Engineer: A proline sits where a loop runs into a strand, amid this site on a putative pre-16S rRNA nuclease from the Parcubacteria group.

The target: MRVLGIDYGTKRIGVAIGDSEAKVAVPLATLEMKNVKLKMQNVVSEIVRIMKEEDIELVVMGQGGKGSMEAKVREFAQRLRKFVPVEIVDEHFTTVQVERAMKGYGKARKGIDKDAAAAALILQGWLDRLAKA

The starting nanobody, numbered sequentially like the target: QVQLQESGGGLVQAGGSLRLSCAASGSVSNILRMGWYRQAPGKQRELVAAIYASGYTRYANSVKGRFTISRDNAANTVYLQMNSLKPEDTAVYYCNVWIQDSDYSVGQYWGQGTQVTVSS

Structure prediction before any mutation:
Amino acid sequence: MRVLGIDYGTKRIGVAIGDSEAKVAVPLATLEMKNVKLKMQNVVSEIVRIMKEEDIELVVMGQGGKGSMEAKVREFAQRLRKFVPVEIVDEHFTTVQVERAMKGYGKARKGIDKDAAAAALILQGWLDRLAKA
Amino acid sequence: QVQLQESGGGLVQAGGSLRLSCAASGSVSNILRMGWYRQAPGKQRELVAAIYASGYTRYANSVKGRFTISRDNAANTVYLQMNSLKPEDTAVYYCNVWIQDSDYSVGQYWGQGTQVTVSS
């Protein structure tokens, strides 16, 4: 099963891809939200495009901590749920943890940054729990 | 609870047609994906076709142009129209639905399977 990981942010959204058989998540992309009203439609459409190209069956999305971010994550998840099943997970990572993960991916260059690396950590945590089931 | 009722399988000659149906009942308010998998003896279960709540469809390459998936959202029912059937389409066909059980959980539910047999 191919799975997409999402680290939601109000300005940038990190995207990762993984496989439940290989049990490895890797950073894929960072999507930018440039206009508040147009960004939801454009970003959702881009995620749907990635889903079709990569045969994604499920989206795993980080909750983004507590308070107003949690509500924004839930709203974004509801928009995606028109197109794909979405699980929200209570996972978050410090800047240090993300930077360490970026070294493990070998390259923090060209299209791979800390937002995509954070998405990969979220997805890897989900894959690790799936393996123990 | 979720129950899936499959129907429409059987024996058919090569070149013939069958239509599979699967009705979902119970706690089915958020069905996001409905589909069909198949398993031939000694083989792994494989995706045949899926349809999302948006109407987006996906097909296995081996069935493209021959099979058509559709859904009736009011009846929570998925259909698979199988045309130009070949002996290699012989398998047990399983209905599969994905339900958004909560923000934190997506449930997968499976039918008991229906046999499709295509004779030469």

What meets that proline?

Analyst: The nanobody's Leu32, Trp98 and Val106 pack on it, at target position 85. Every structure and outcome here is computed, not measured.

Engineer: How is binding affected by the nanobody replacements p.Arg58His and p.Gln100Tyr?

Analyst: Negatively, in the prediction. Arg58 in CDR2 pairs with target Asp55 and hydrogen-bonds to the backbone of Met51 and Ile56, while Gln100 in CDR3 bonds to Arg81 and Val86. The variant has no reliable pose to show what replaces these contacts.

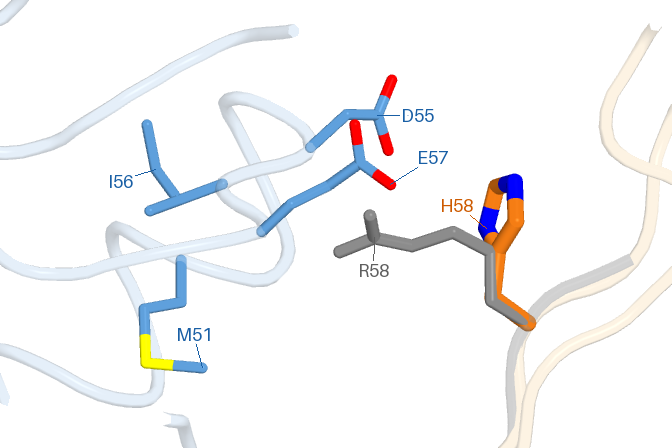
p.Arg58His overlaid on the earlier pose near Asp55 and Ile56, with old side chains gray, new ones orange and target residues blue. Only one of the repeated predictions is pictured each time, with dashes for its possible hydrogen bonds; only those that persist from model to model count as bonds in the text.

Engineer: With p.Arg58His and p.Asp103Trp, is binding tightened or loosened?

Analyst: Tightened, by the look of the model, so this becomes the incumbent. His58 only grazes target Asp55. In CDR3, Trp103 gives up aspartate's salt bridges to Arg74 and Arg81 but packs on both, plus Ala77 and Ile88. Covering the arginines' hydrocarbon stems may compensate for the lost charge.

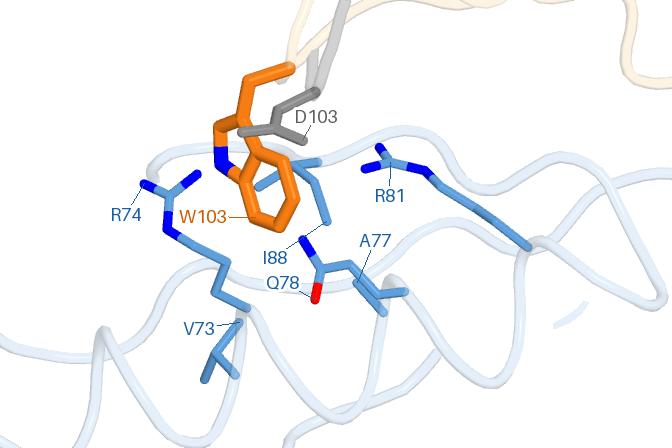
p.Asp103Trp beside Arg74, Ala77, Arg81 and Ile88.

Engineer: Is the variant with p.Trp103Phe and p.Ser105Gly a stronger binder than the incumbent?

Analyst: No, it is predicted to be far weaker, with no dependable pose. Phenylalanine offers less surface than tryptophan, and replacing Ser105, which just brushes target Glu87, with glycine could slacken CDR3. Either might be responsible.

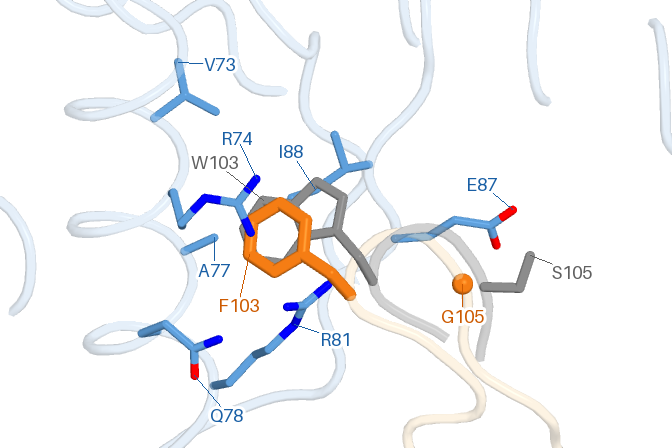
p.Trp103Phe and p.Ser105Gly near Arg74, Arg81, Glu87 and Ile88.

Engineer: True or false: p.Leu32Phe with p.Arg33Tyr would outperform the incumbent.

Analyst: False, it is expected to underperform badly. In CDR1, Leu32 rests on target Pro85 and Arg33 pairs with Glu57. Two rings remove that charge and may crowd the proline, though the placement is too uncertain to tell.

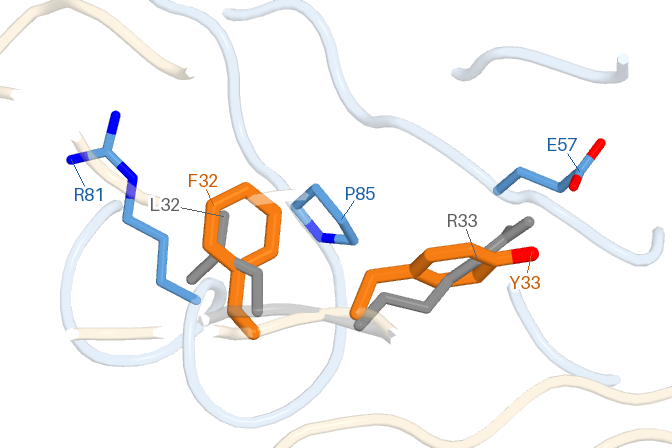
p.Leu32Phe and p.Arg33Tyr overlaid on the earlier pose near Glu57 and Pro85.

Engineer: What do p.Leu32Trp and p.Trp103Lys do to binding?

Analyst: They hurt predicted binding greatly, and no clear pose emerges. Again something bulkier replaces the leucine on target Pro85, while lysine brings positive charge toward Arg74 and Arg81, which may repel it.

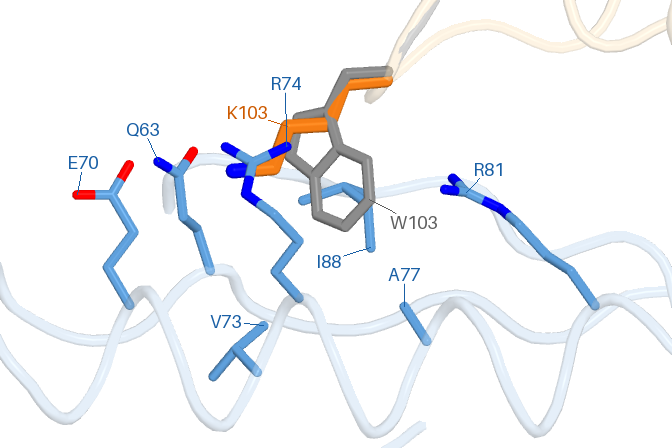
p.Trp103Lys overlaid on the earlier pose near Arg74 and Arg81.

Engineer: Do p.Tyr52Met, p.Trp103Glu and p.Tyr104Lys tighten or loosen binding?

Analyst: They tighten it in the model, and all three carry forward. Met52 in CDR2 extends tyrosine's packing on target Val84 and Pro85 to Lys82 and Phe83. Glu103 trades broad packing for a salt bridge to Arg74. Lys104 keeps tyrosine's contacts with Gln63 and Ile88 and adds a salt bridge to Glu70. Meanwhile, the nanobody's Arg33 loses its Glu57 bridge and packs on Pro85. Matching the helix's charges plausibly helps, but no replacement is isolated.

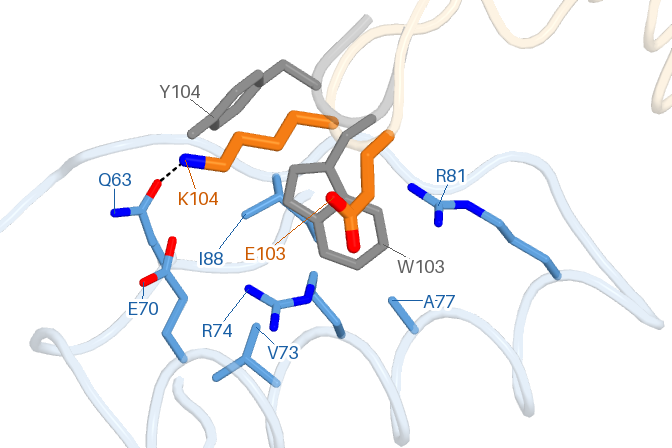
p.Tyr104Lys and p.Trp103Glu beside Gln63, Glu70, Arg74 and Ile88.

Engineer: Does the variant with p.Tyr56Gln and p.Ser105Asn bind more strongly than the incumbent?

Analyst: No, far more weakly by prediction. Tyr56 in CDR2 lies against target Phe83, a ring contact that polar glutamine may struggle to replace, while Ser105 hardly reaches Glu87. Without a trustworthy pose, that remains inference.

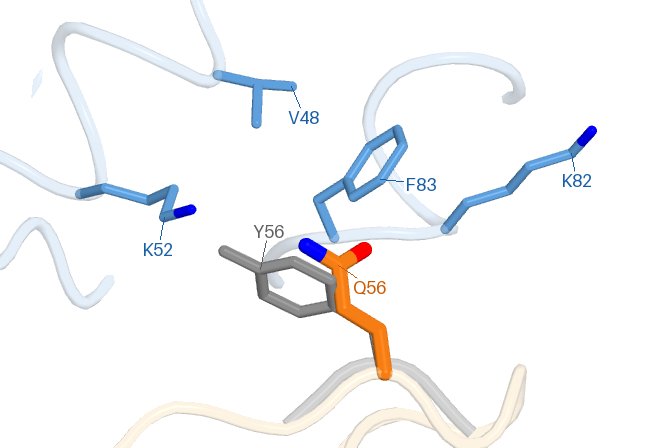
p.Tyr56Gln overlaid on the earlier pose near Lys52 and Phe83.

Engineer: True or false: p.Arg33Ser with p.Tyr56Leu would beat the incumbent.

Analyst: False, it is computed to fall far short, without a settled pose. Both side chains shrink, perhaps uncovering target Pro85 and Phe83 together.

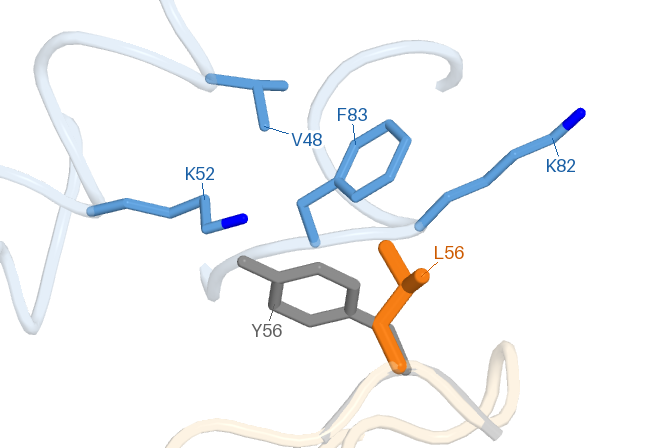
p.Tyr56Leu overlaid on the earlier pose near Lys52 and Phe83.

Engineer: How does binding respond to p.Ser29Asp and p.His58Arg?

Analyst: Positively, according to the prediction, making this the incumbent. Position 29 in CDR1 has no lasting target contact either way. The restored Arg58 swaps histidine's hydrogen bond to target Asp55 for one to the Ile56 backbone. That exchange doesn't clearly explain the gain.

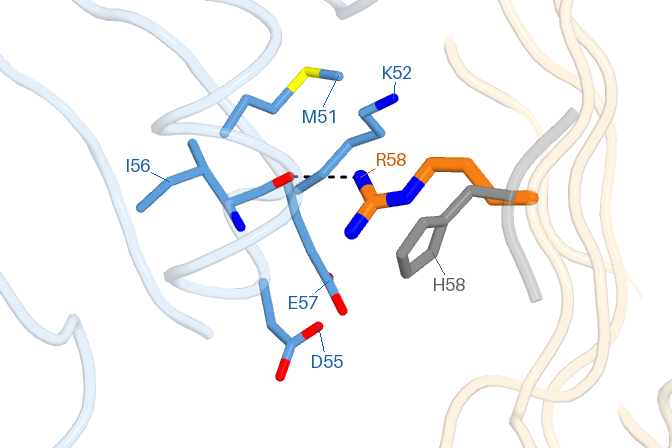
p.His58Arg beside Asp55 and Ile56.

Engineer: With p.Arg58Ile and p.Glu103Val, is binding tighter or looser?

Analyst: Seemingly neither in the model, so the incumbent stays. Ile58 loses the bond to target Ile56 and only skims Phe83. Val103 loses the salt bridge but still packs on Arg74, and its backbone still bonds to Arg81. Neither position appears to require a charge.

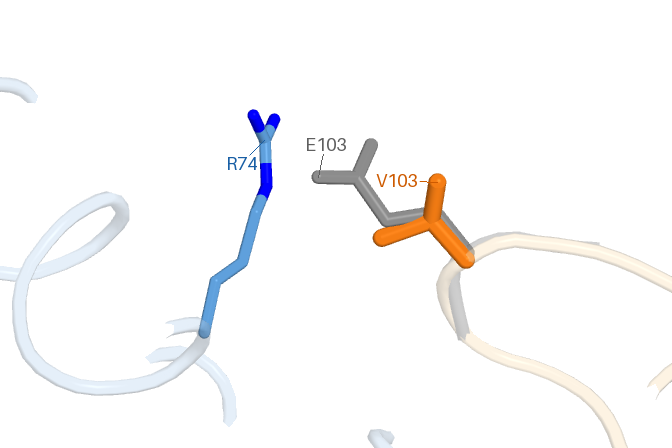
p.Glu103Val beside Arg74.

Engineer: Is the variant with p.Leu32Phe and p.Arg58Tyr stronger than the incumbent?

Analyst: No, its predicted binding is much weaker, and its pose is unresolved. Arg58's bond to target Ile56 seems dispensable, so suspicion falls on another ring replacing the leucine against Pro85, though Tyr58 could also fit poorly.

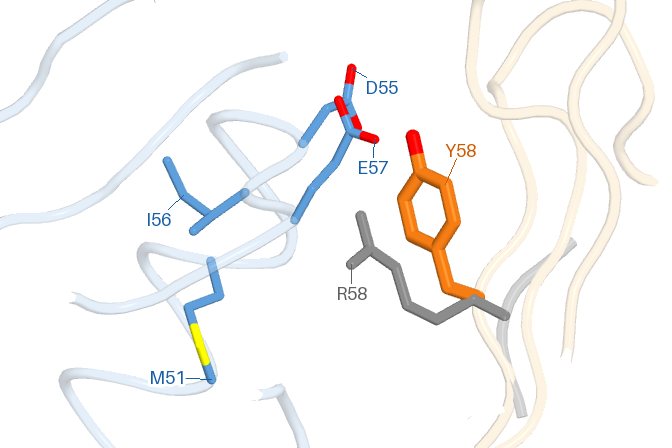
p.Arg58Tyr near Asp55 and Ile56.

Engineer: True or false: p.Arg33Lys with p.Arg58Pro would outperform the incumbent.

Analyst: False, it is expected to do far worse. Lys33 packs on target Pro85 as arginine does, while Pro58 loses the Ile56 bond and makes no stable contact. That hardly explains so large a drop, although proline might distort the nanobody's own strand.

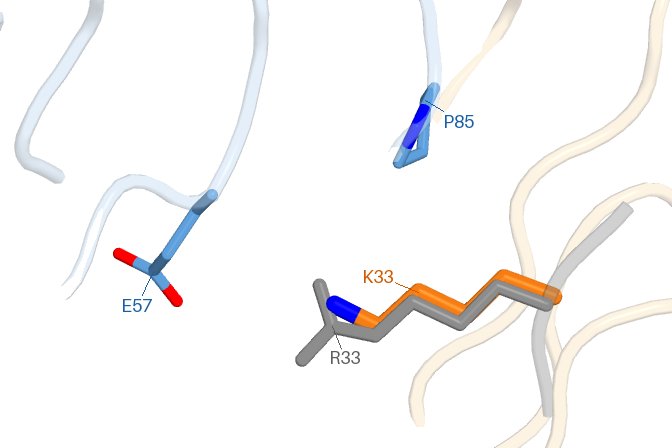
p.Arg33Lys beside Glu57 and Pro85.

Engineer: How is binding affected by p.Arg33Trp, p.Ser54Gly and p.Glu103Ile?

Analyst: Very negatively, by prediction, with no credible pose. Tryptophan adds bulk by target Pro85, glycine removes the CDR2 serine that packs on Lys82 and bonds to its backbone, and isoleucine cannot pair with Arg74. Since valine seems tolerated at 103, the other two are likelier causes.

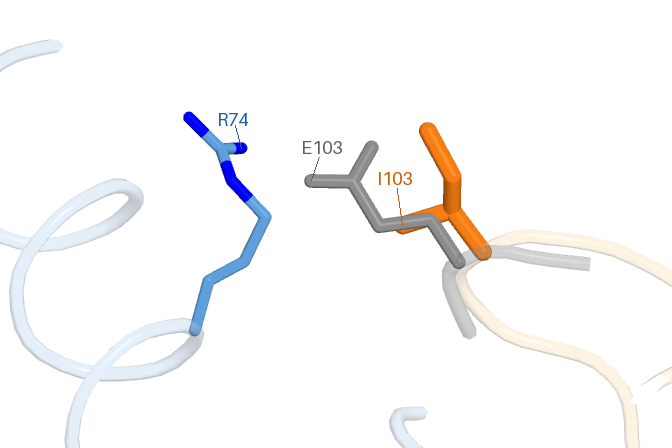
p.Glu103Ile overlaid on the earlier pose near Arg74.

Engineer: Do p.Arg33Ser, p.Ser54Thr and p.Tyr56Phe tighten or loosen binding?

Analyst: They loosen it sharply in the model. Thr54 keeps serine's contacts with target Lys82, and Phe56 adds Met51 and Lys52 to its Phe83 packing. Ser33, however, loses touch with Pro85, which suggests that arginine's reach matters.

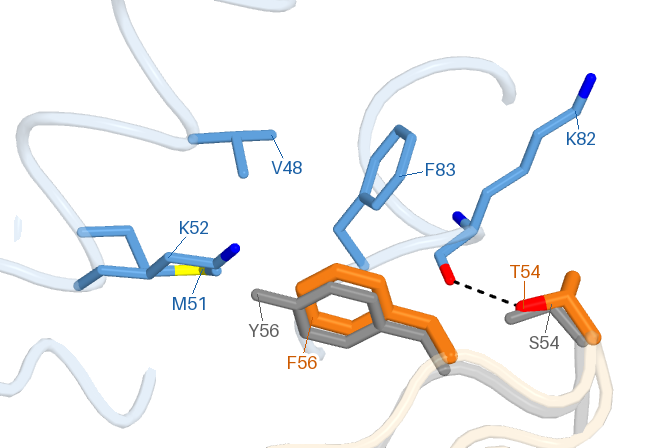
p.Tyr56Phe and p.Ser54Thr beside Met51, Lys52, Lys82 and Phe83.

Engineer: Is the variant with p.Ser54His and p.Trp98Asn a stronger binder than the incumbent?

Analyst: No, it is predicted to be far weaker. His54 shifts from target Lys82 to Phe83. Trp98 in CDR3 covers Met1, Leu58 and Pro85, which little asparagine scarcely reaches, and framework Tyr37 loses its hold on Glu57. Uncovering that hydrophobic patch is a plausible cause.

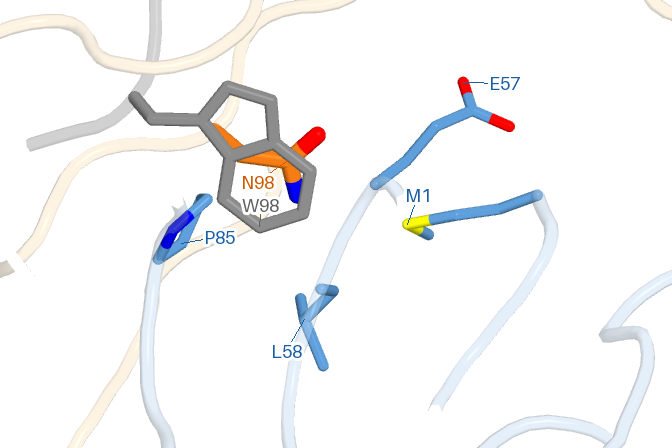
p.Trp98Asn beside Met1, Glu57, Leu58 and Pro85.

Engineer: Which design comes out best overall?

Analyst: The one carrying p.Ser29Asp, p.Tyr52Met, p.Asp103Glu and p.Tyr104Lys relative to the start. Its predicted binding is far better, with moderate confidence in the interface.

Its sequence: QVQLQESGGGLVQAGGSLRLSCAASGSVDNILRMGWYRQAPGKQRELVAAIMASGYTRYANSVKGRFTISRDNAANTVYLQMNSLKPEDTAVYYCNVWIQDSEKSVGQYWGQGTQVTVSS

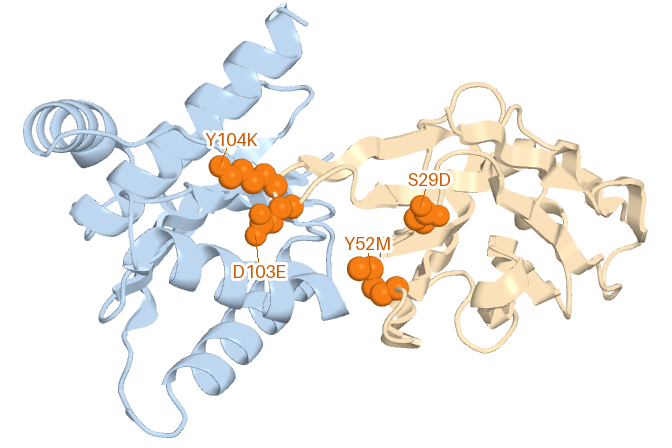
The final complex, with the target pale blue, the nanobody pale orange and side chains differing from the start as orange spheres.

Engineer: What does this target want from a binder?

Analyst: The predictions favor close packing around target Pro85 from the nanobody's Leu32, Arg33, flexible Met52 and large Trp98. They also favor a small polar residue at 54 against Lys82, a ring at 56 against Phe83, and hydrogen bonds from Tyr37 to Glu57 and Gln100 to Arg81. Along the target helix, Glu103 and Lys104 complement Arg74 and Glu70, although packing can apparently substitute for charge at 103.

They disfavor rings at 32, replacing Arg33 or Tyr56, shrinking Trp98, proline at 58 and lysine at 103. Each of those changes comes paired with others, so these are leanings rather than isolated effects.